The target was very short patch repair endonuclease, a bacterial enzyme that nicks DNA at T:G mismatches. The binder was a 91-residue minibinder.

Target sequence: MSETRSKRHPELVRDEATSKRLGRVRQRDTGPELIVRRMLHGLGGRYRRSSKKLPGSPDIVNWSRRWAVFVHGCFWHWHNDCGRASVPKRNRAFWLAKLNANRRRDCRVIADLEALGFRTMVLWECEIEERPLDVERKLSRFLARVAR

Starting binder: QKKETIIDLTKLSKKDKEKLKKAVEYAKKTGAFADVEGDELFLTYEKDGKKKWLYLSKNGNVKISEYEFPPFIAGNATLEITDDKLKVTIQ

Structure prediction before any mutation:
Amino acid sequence: MSETRSKRHPELVRDEATSKRLGRVRQRDTGPELIVRRMLHGLGGRYRRSSKKLPGSPDIVNWSRRWAVFVHGCFWHWHNDCGRASVPKRNRAFWLAKLNANRRRDCRVIADLEALGFRTMVLWECEIEERPLDVERKLSRFLARVAR
Amino acid sequence: QKKETIIDLTKLSKKDKEKLKKAVEYAKKTGAFADVEGDELFLTYEKDGKKKWLYLSKNGNVKISEYEFPPFIAGNATLEITDDKLKVTIQ
Repeated sequence: MSETRSKRHPELVRDEATSKRLGRVRQRDTGPELIVRRMLHGLGGRYRRSSKKLPGSPDIVNWSRRWAVFVHGCFWHWHNDCGRASVPKRNRAFWLAKLNANRRRDCRVIADLEALGFRTMVLWECEIEERPLDVERKLSRFLARVAR
Repeated sequence: QKKETIIDLTKLSKKDKEKLKKAVEYAKKTGAFADVEGDELFLTYEKDGKKKWLYLSKNGNVKISEYEFPPFIAGNATLEITDDKLKVTIQ
């Protein structure tokens, strides 16, 4: 028996598990995030890890060109029309309140970044894992747009 | 059952009030969906066939964007605005 390749990138899964073990309350270096970073390197997109107090603390940012990319987990950010974002039936009122609060926070973060002159893009984990060529094309177009 | 919330606009600059007034005009024509938390407003509407959302921050800043995020919807909203208040009635 074997696991499907599309949902598991062995090197990226190992990196994610290691990151969780070393910094459990931080959600950095996830599998999808590492995939996006690899796409950026292949596209010649230069980025930095942000240590400044940017809204939402995006790990994928370019200060000089003023752009940021968010990698969103579909459940936690309640991706619209996505099978990974089903609201749990148990304790449903709690989950609806929490997921709506997450959506409000996401809106605040993006609005604040754009007020600082940043161009933003959100990439969803499902797209990254299931349609990586489509994501790479979106990212390439985004990089071309923000280079101007 | 109607649910009414009054948002204080006295913190807004005149420029941001103008942005908000224009968005309310579009929202009245296309149907508005809103969510409110304290003095924060999350409003969706359409302009020229494009879906927009407006965020009014607790600090009185108005930001308008086109995003893939689904709109916040507590419900269909009726909006009434003056210089210092926005009344949001959610059905």

The site centered on a helical stretch of the target, with Arg103, Arg104 and Arg108 toward one end, Cys107, Ile110 and Ala111 in the middle, and acidic Asp112 and Glu114 beyond. Beside it lay strand residues Thr120, Val122 and Trp124 and a loop carrying Trp78 and Asn80. The binder met this surface with several strands and a loop.

All structures and outcomes here came from computation, with no assay behind them. Each variant was made from the best design so far, called the working design, and compared with it.

## Variant 1: Y55W

The Y55W variant was built from the starting binder and was predicted to bind neither more nor less strongly. The binder's Tyr55, on the fourth strand, rested against the target's Arg108 and Ala111, and tryptophan did the same. The larger ring found no new partner, and tyrosine stayed.

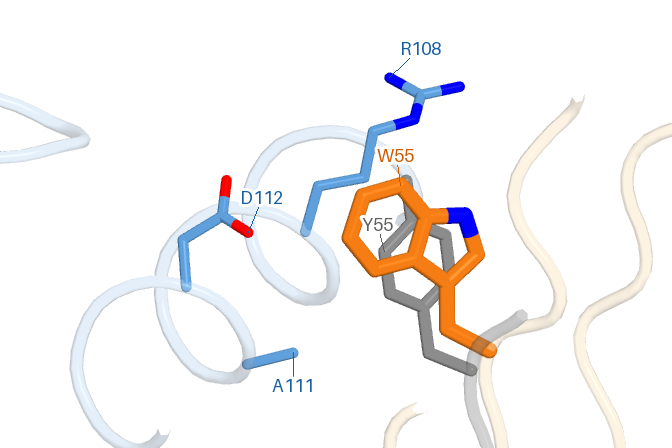
Y55W near Arg108, Ala111 and Asp112, with the old side chain in gray, the new one in orange and target residues in blue. These views use one predicted model apiece and draw its polar contacts as dashes; only those that persist from model to model count as bonds in the text.

## Variant 2: F42W + K63W

With F42W + K63W, predicted affinity held about level. On the third strand, Trp42 kept phenylalanine's contacts with the target's Arg104 and Cys107 and added Arg108. On the fifth, Trp63 gave up lysine's salt bridge to Asp112 and contact with Ala115, lying against Ile110, Ala111 and Glu114 instead. Gains and losses may have canceled, and neither edit was kept.

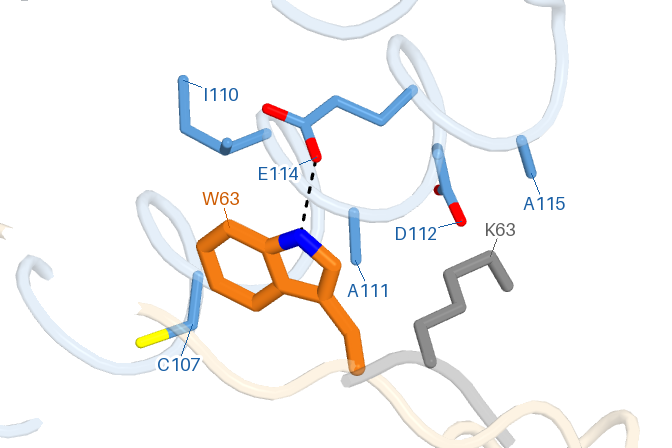
K63W beside the target's Ile110, Ala111, Asp112, Glu114 and Ala115.

## Variant 3: E40K + S65G + E68D + F72Y

E40K + S65G + E68D + F72Y seemed to hurt predicted binding, and the set was dropped. No reliable bound arrangement emerged, so only the old contacts offered clues. The binder's Glu40 had formed a salt bridge with the target's Arg108, which lysine would tend to repel, and glycine could not reproduce Ser65's hydrogen bond to Glu114. Either was a plausible cause, as were the two loop edits.

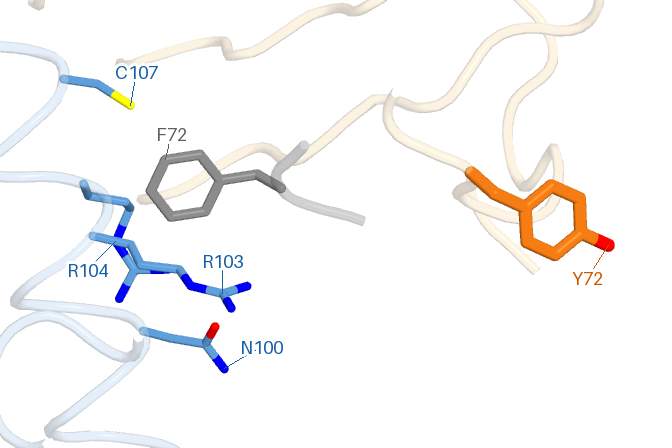
F72Y laid onto the earlier design's pose, near the target's Arg103, Arg104 and Cys107.

## Variant 4: Y55K + S65G

When Y55K + S65G was introduced, the prediction was a large impairment, so the working design stood. Again the binder could not be placed with confidence. Lysine replaced a ring that had lain against the target's Arg108 with a like charge, while glycine removed the hydroxyl that bonded to Glu114. Their separate costs were unknown.

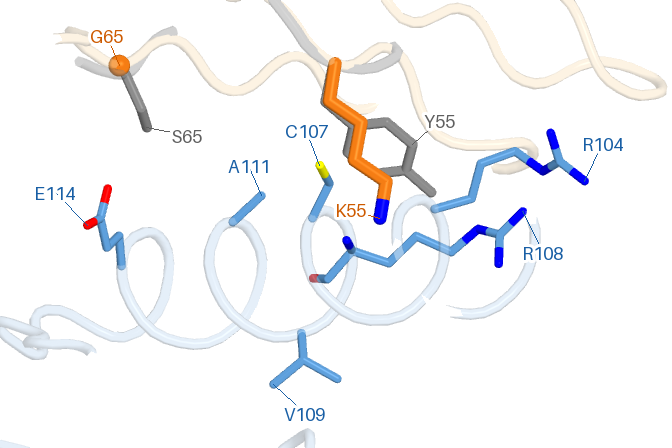
Y55K + S65G laid onto the earlier design's pose, with the target's Arg108, Ala111 and Glu114.

## Variant 5: E40G + Y55R + P71K + F72Y

The computed effect of E40G + Y55R + P71K + F72Y on affinity was strongly detrimental, and none of it was retained. The bound geometry was uncertain. The edits removed the binder's acidic partner for Arg108 and added positive charges near the target's Arg108 and Arg103, so repulsion was a reasonable guess. Tyr72 also replaced a phenylalanine that had touched Arg103 and Cys107.

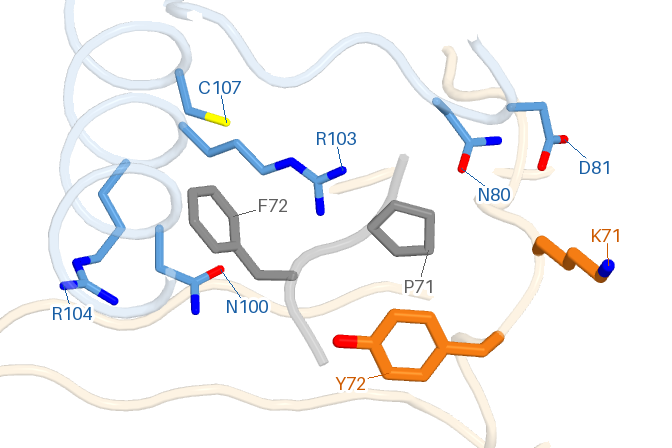
F72Y and P71K laid onto the earlier design's pose, near the target's Asn80, Arg103 and Cys107.

## Variant 6: Y67T + F72I

The Y67T + F72I variant was predicted to be a much stronger binder and became the working design. In the binder's loop, Tyr67 had simply leaned on the target's Glu114. Threonine, which offers both a methyl and a hydroxyl, nestled against Ile110 and Thr120 and hydrogen-bonded to Glu114 and Thr120. Ile72 only grazed Arg103 and Cys107, where phenylalanine had packed. The new contacts pointed to Thr67, though neither edit was tested alone.

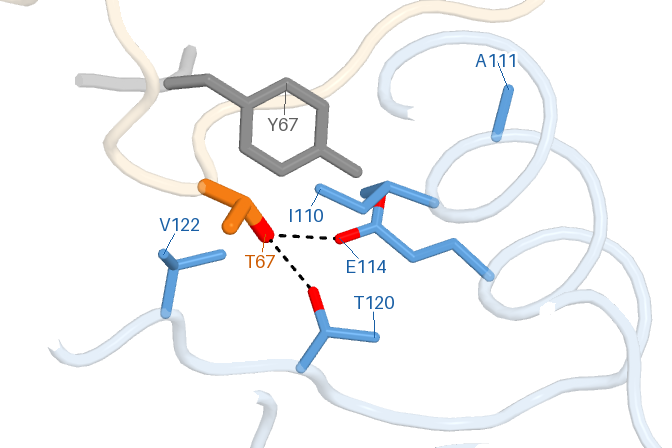
Y67T among the target's Ile110, Glu114, Thr120 and Val122.

## Variant 7: D35Q + E68L + F69K + I73F

As a result of D35Q + E68L + F69K + I73F, predicted affinity fell sharply, and the variant was discarded. It gave no trustworthy complex. The binder's Phe69 had covered the target's Asp106, Cys107 and Ile110, a partly nonpolar patch where lysine might fit poorly. The set also removed Asp35's charge beside Arg104 and enlarged the side chain against Trp78, so no single cause stood out.

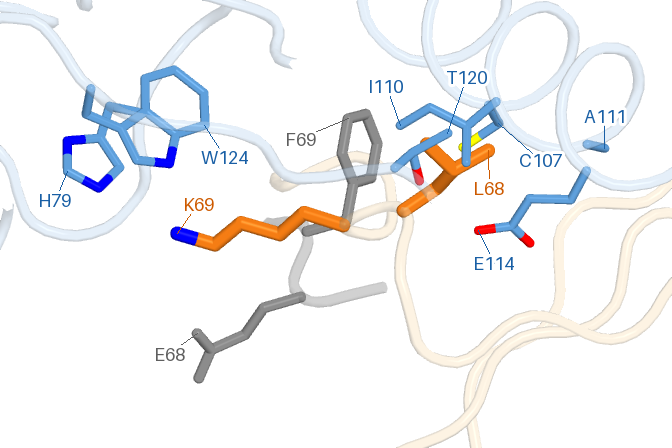
F69K and E68L laid onto the earlier design's pose, with the target's Cys107, Ile110 and Trp124.

## Variant 8: W53P + L56I + F69L + I73L

W53P + L56I + F69L + I73L appeared to help predicted binding, and all four edits were carried forward. Leu69 covered the same target patch as phenylalanine. Leu73 stayed against Trp78 and added a backbone hydrogen bond to Asn100. Pro53, on the fourth strand, kept only Cys107 of tryptophan's three partners, while position 56 had no consistent target contact before or after.

Elsewhere, the binder's Glu66 gained contacts with the target's Glu114 and Arg119, and some packing on Arg104 and Arg108 disappeared. Smaller side chains may have let the binder settle differently, but the credit belonged to the set.

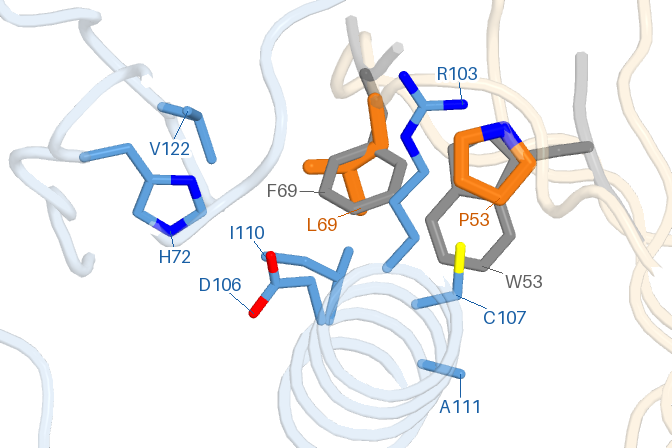
F69L and W53P with the target's Asp106, Cys107, Ile110 and Ala111.

## Variant 9: T67N + L73R

Introducing T67N + L73R brought a large predicted impairment, and both edits were rejected. Asn67 kept contact with the target's Ile110 and one hydrogen bond to Thr120, but lost threonine's packing on Val122 and its bond to the Thr120 backbone. Arg73 left Trp78 and merely brushed Asn100. Both edits made the loop more polar where it had met nonpolar groups, which may explain the loss.

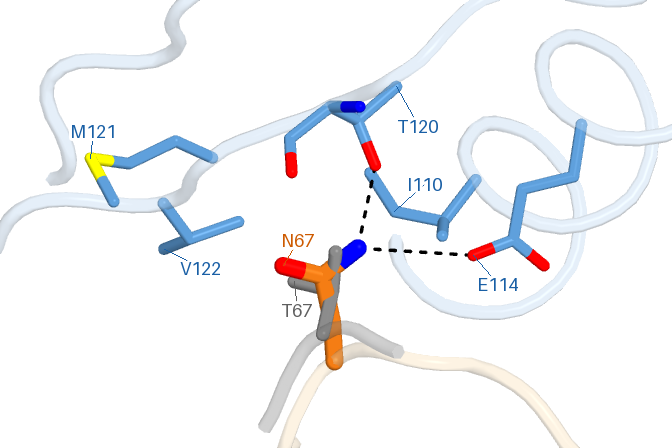
T67N beside the target's Ile110, Thr120 and Val122.

## Variant 10: E66A

The expected effect of E66A on affinity was detrimental, so glutamate stayed. Alanine preserved this loop position's backbone hydrogen bond to the target's Glu114. It lost the packing and salt bridge with Arg119 and a hydrogen bond to the Thr120 backbone, suggesting that the long acidic side chain contributed in this design.

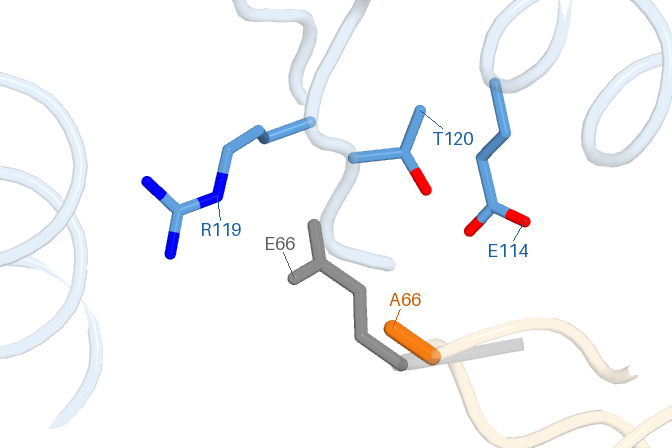
E66A near the target's Glu114, Arg119 and Thr120.

## Variant 11: S65D

The S65D variant was modelled as a much weaker binder and was set aside. Ser65, on the fifth strand, had hydrogen-bonded to the target's Glu114. Aspartate held no lasting contact, and the neighboring Glu66 lost its backbone bond to Glu114 too. Replacing a hydrogen-bond donor with a negative charge probably pushed this part of the binder away from the glutamate.

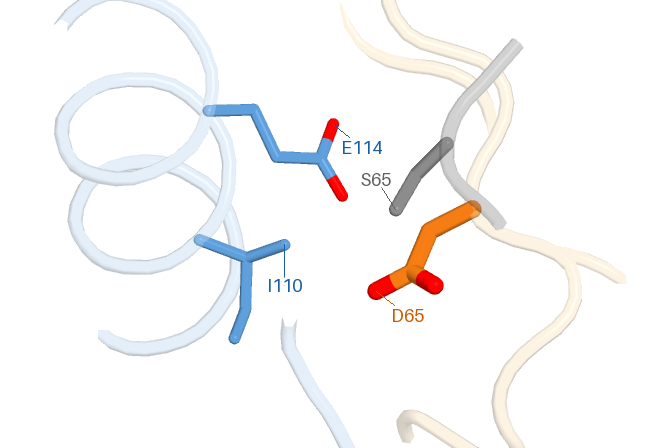
S65D facing the target's Ile110 and Glu114.

## Variant 12: E40D + E68D

With E40D + E68D, computed affinity dropped steeply, and the working design was unchanged. Both edits kept the charge but shortened the side chain by one carbon. On the third strand, Asp40 hardly reached the target's Arg108, losing glutamate's packing and salt bridge. Position 68 only skimmed the target in either form, which made lost reach at 40 the likelier explanation, though the binder's Glu66 also shed contacts.

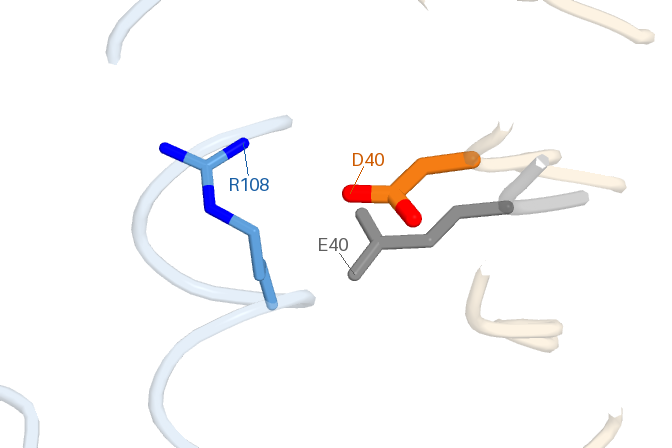
E40D opposite the target's Arg108.

## Variant 13: D35Y

D35Y seemed to help predicted binding and joined the working design. On the second strand, tyrosine gave up aspartate's salt bridge with the target's Arg104 but still packed against it. An aromatic face can suit arginine's flat, charged end, and the binder's Glu37 still supplied a salt bridge there.

The binder's Phe42 and Tyr55 also regained Arg104 and Arg108, respectively, while Phe42 lost other contacts and Glu66 no longer packed on Arg119. The benefit may have come partly from this rearrangement.

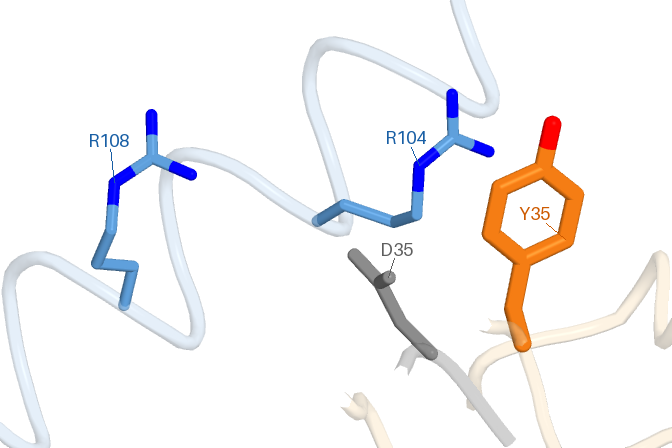
D35Y beside the target's Arg104 and Arg108.

## Variant 14: F42I

When F42I was introduced, the predicted result was impairment, so phenylalanine remained. Its ring had rested on the target's Arg104, whereas isoleucine made no sustained contact. The binder's Glu37 and Glu40 also lost their salt bridges to Arg104 and Arg108, despite a few new contacts elsewhere. The shorter, branched side chain seemed unable to support this cluster as a ring did.

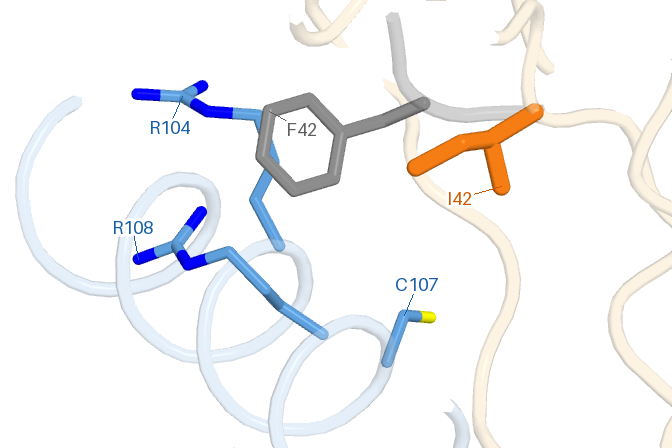
F42I near the target's Arg104, Cys107 and Arg108.

## Variant 15: E37W + P71L

The modelled effect of E37W + P71L on affinity was severely detrimental, and neither edit was adopted. Trp37 traded a salt bridge with the target's Arg104 for packing, leaving that arginine without an acidic partner. Leu71 kept the backbone hydrogen bond to Arg103 but lost proline's contact with Asn80, and may have loosened the loop. Either change could have been responsible.

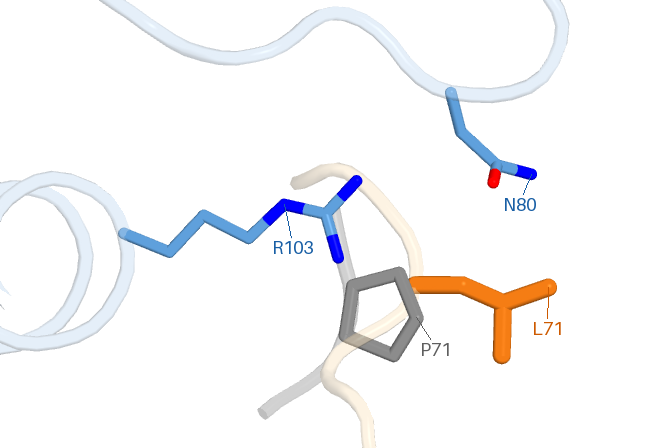
P71L with the target's Asn80 and Arg103.

## Variant 16: Y55L + L69G

The Y55L + L69G variant was predicted to bind far more weakly and was not kept. Leu55 made only glancing contact with the target's Arg108 and Ala111, where tyrosine had packed, and Gly69 left Asp106, Cys107 and Ile110 altogether. The binder's Lys63 also lost its packing and its salt bridge to Asp112. Together, the smaller residues probably left too little surface against the helix.

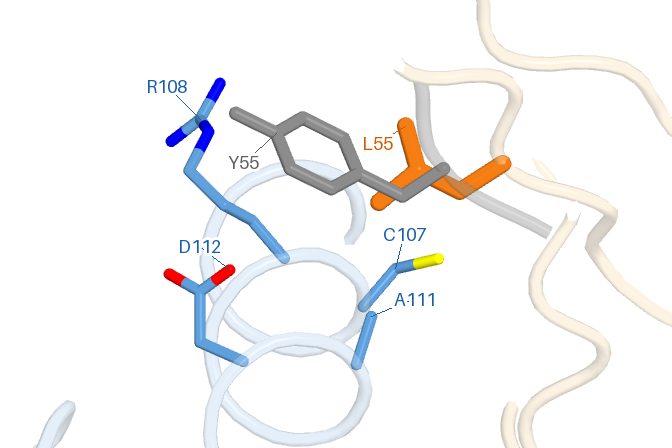
Y55L near the target's Cys107, Arg108, Ala111 and Asp112.

## Variant 17: Y35Q + F42Y

As a result of Y35Q + F42Y, predicted affinity decreased, and the working design stood. Gln35 had no stable contact with the target, while Tyr42 left Arg104 to touch Cys107 and hydrogen-bond to Arg108. Arg104 thus lost both aromatic partners, which the new bond apparently did not offset.

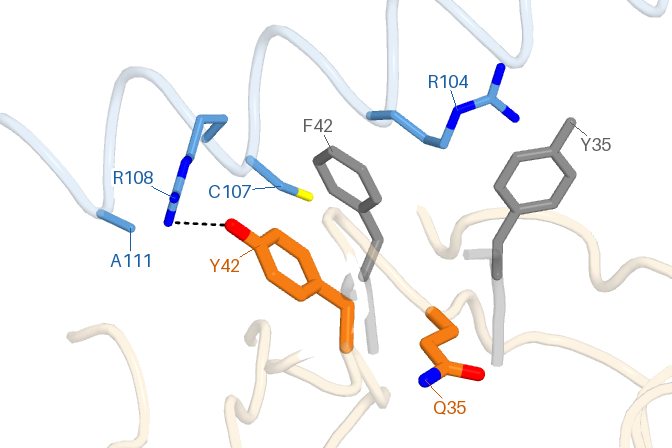
F42Y and Y35Q with the target's Arg104, Cys107 and Arg108.

## What the target wanted

The best design was variant 13, carrying D35Y + W53P + L56I + Y67T + F69L + F72I + I73L. Its interface was modelled with confidence, and it was predicted to bind far better than the starting design.

Final binder: QKKETIIDLTKLSKKDKEKLKKAVEYAKKTGAFAYVEGDELFLTYEKDGKKKPLYISKNGNVKISETELPPILAGNATLEITDDKLKVTIQ

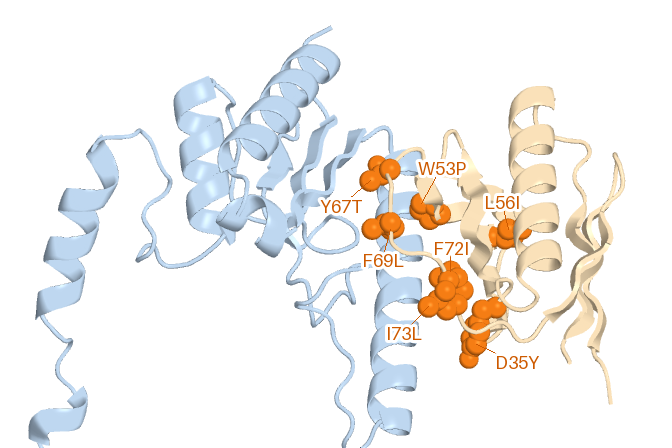
The whole final complex, with the target in pale blue, the binder in pale orange and side chains that differ from the start as orange spheres.

Around the target's Arg104 and Arg108, the predictions favored a mix of rings and acids: aromatics at binder positions 35, 42 and 55, and glutamates at 37 and 40. Near Glu114 and Thr120, they favored small hydroxyl-bearing residues at 65 and 67, with glutamate retained at 66. Lys63 paired with Asp112, although a variant with tryptophan there did about as well.

In the loop, the favored designs used nonpolar side chains, with Leu69 on the target's Cys107 and Ile110 and Leu73 on Trp78. Prolines at 70 and 71 and Ile72 lay around Arg103.

The clearest warnings from single edits were against an acid at 65, alanine at 66 and isoleucine at 42. Less directly, since the edits came in groups, the predictions argued against positive charges facing the target's arginines, a shorter acid at 40, and charging or removing the nonpolar side chains that covered the helix.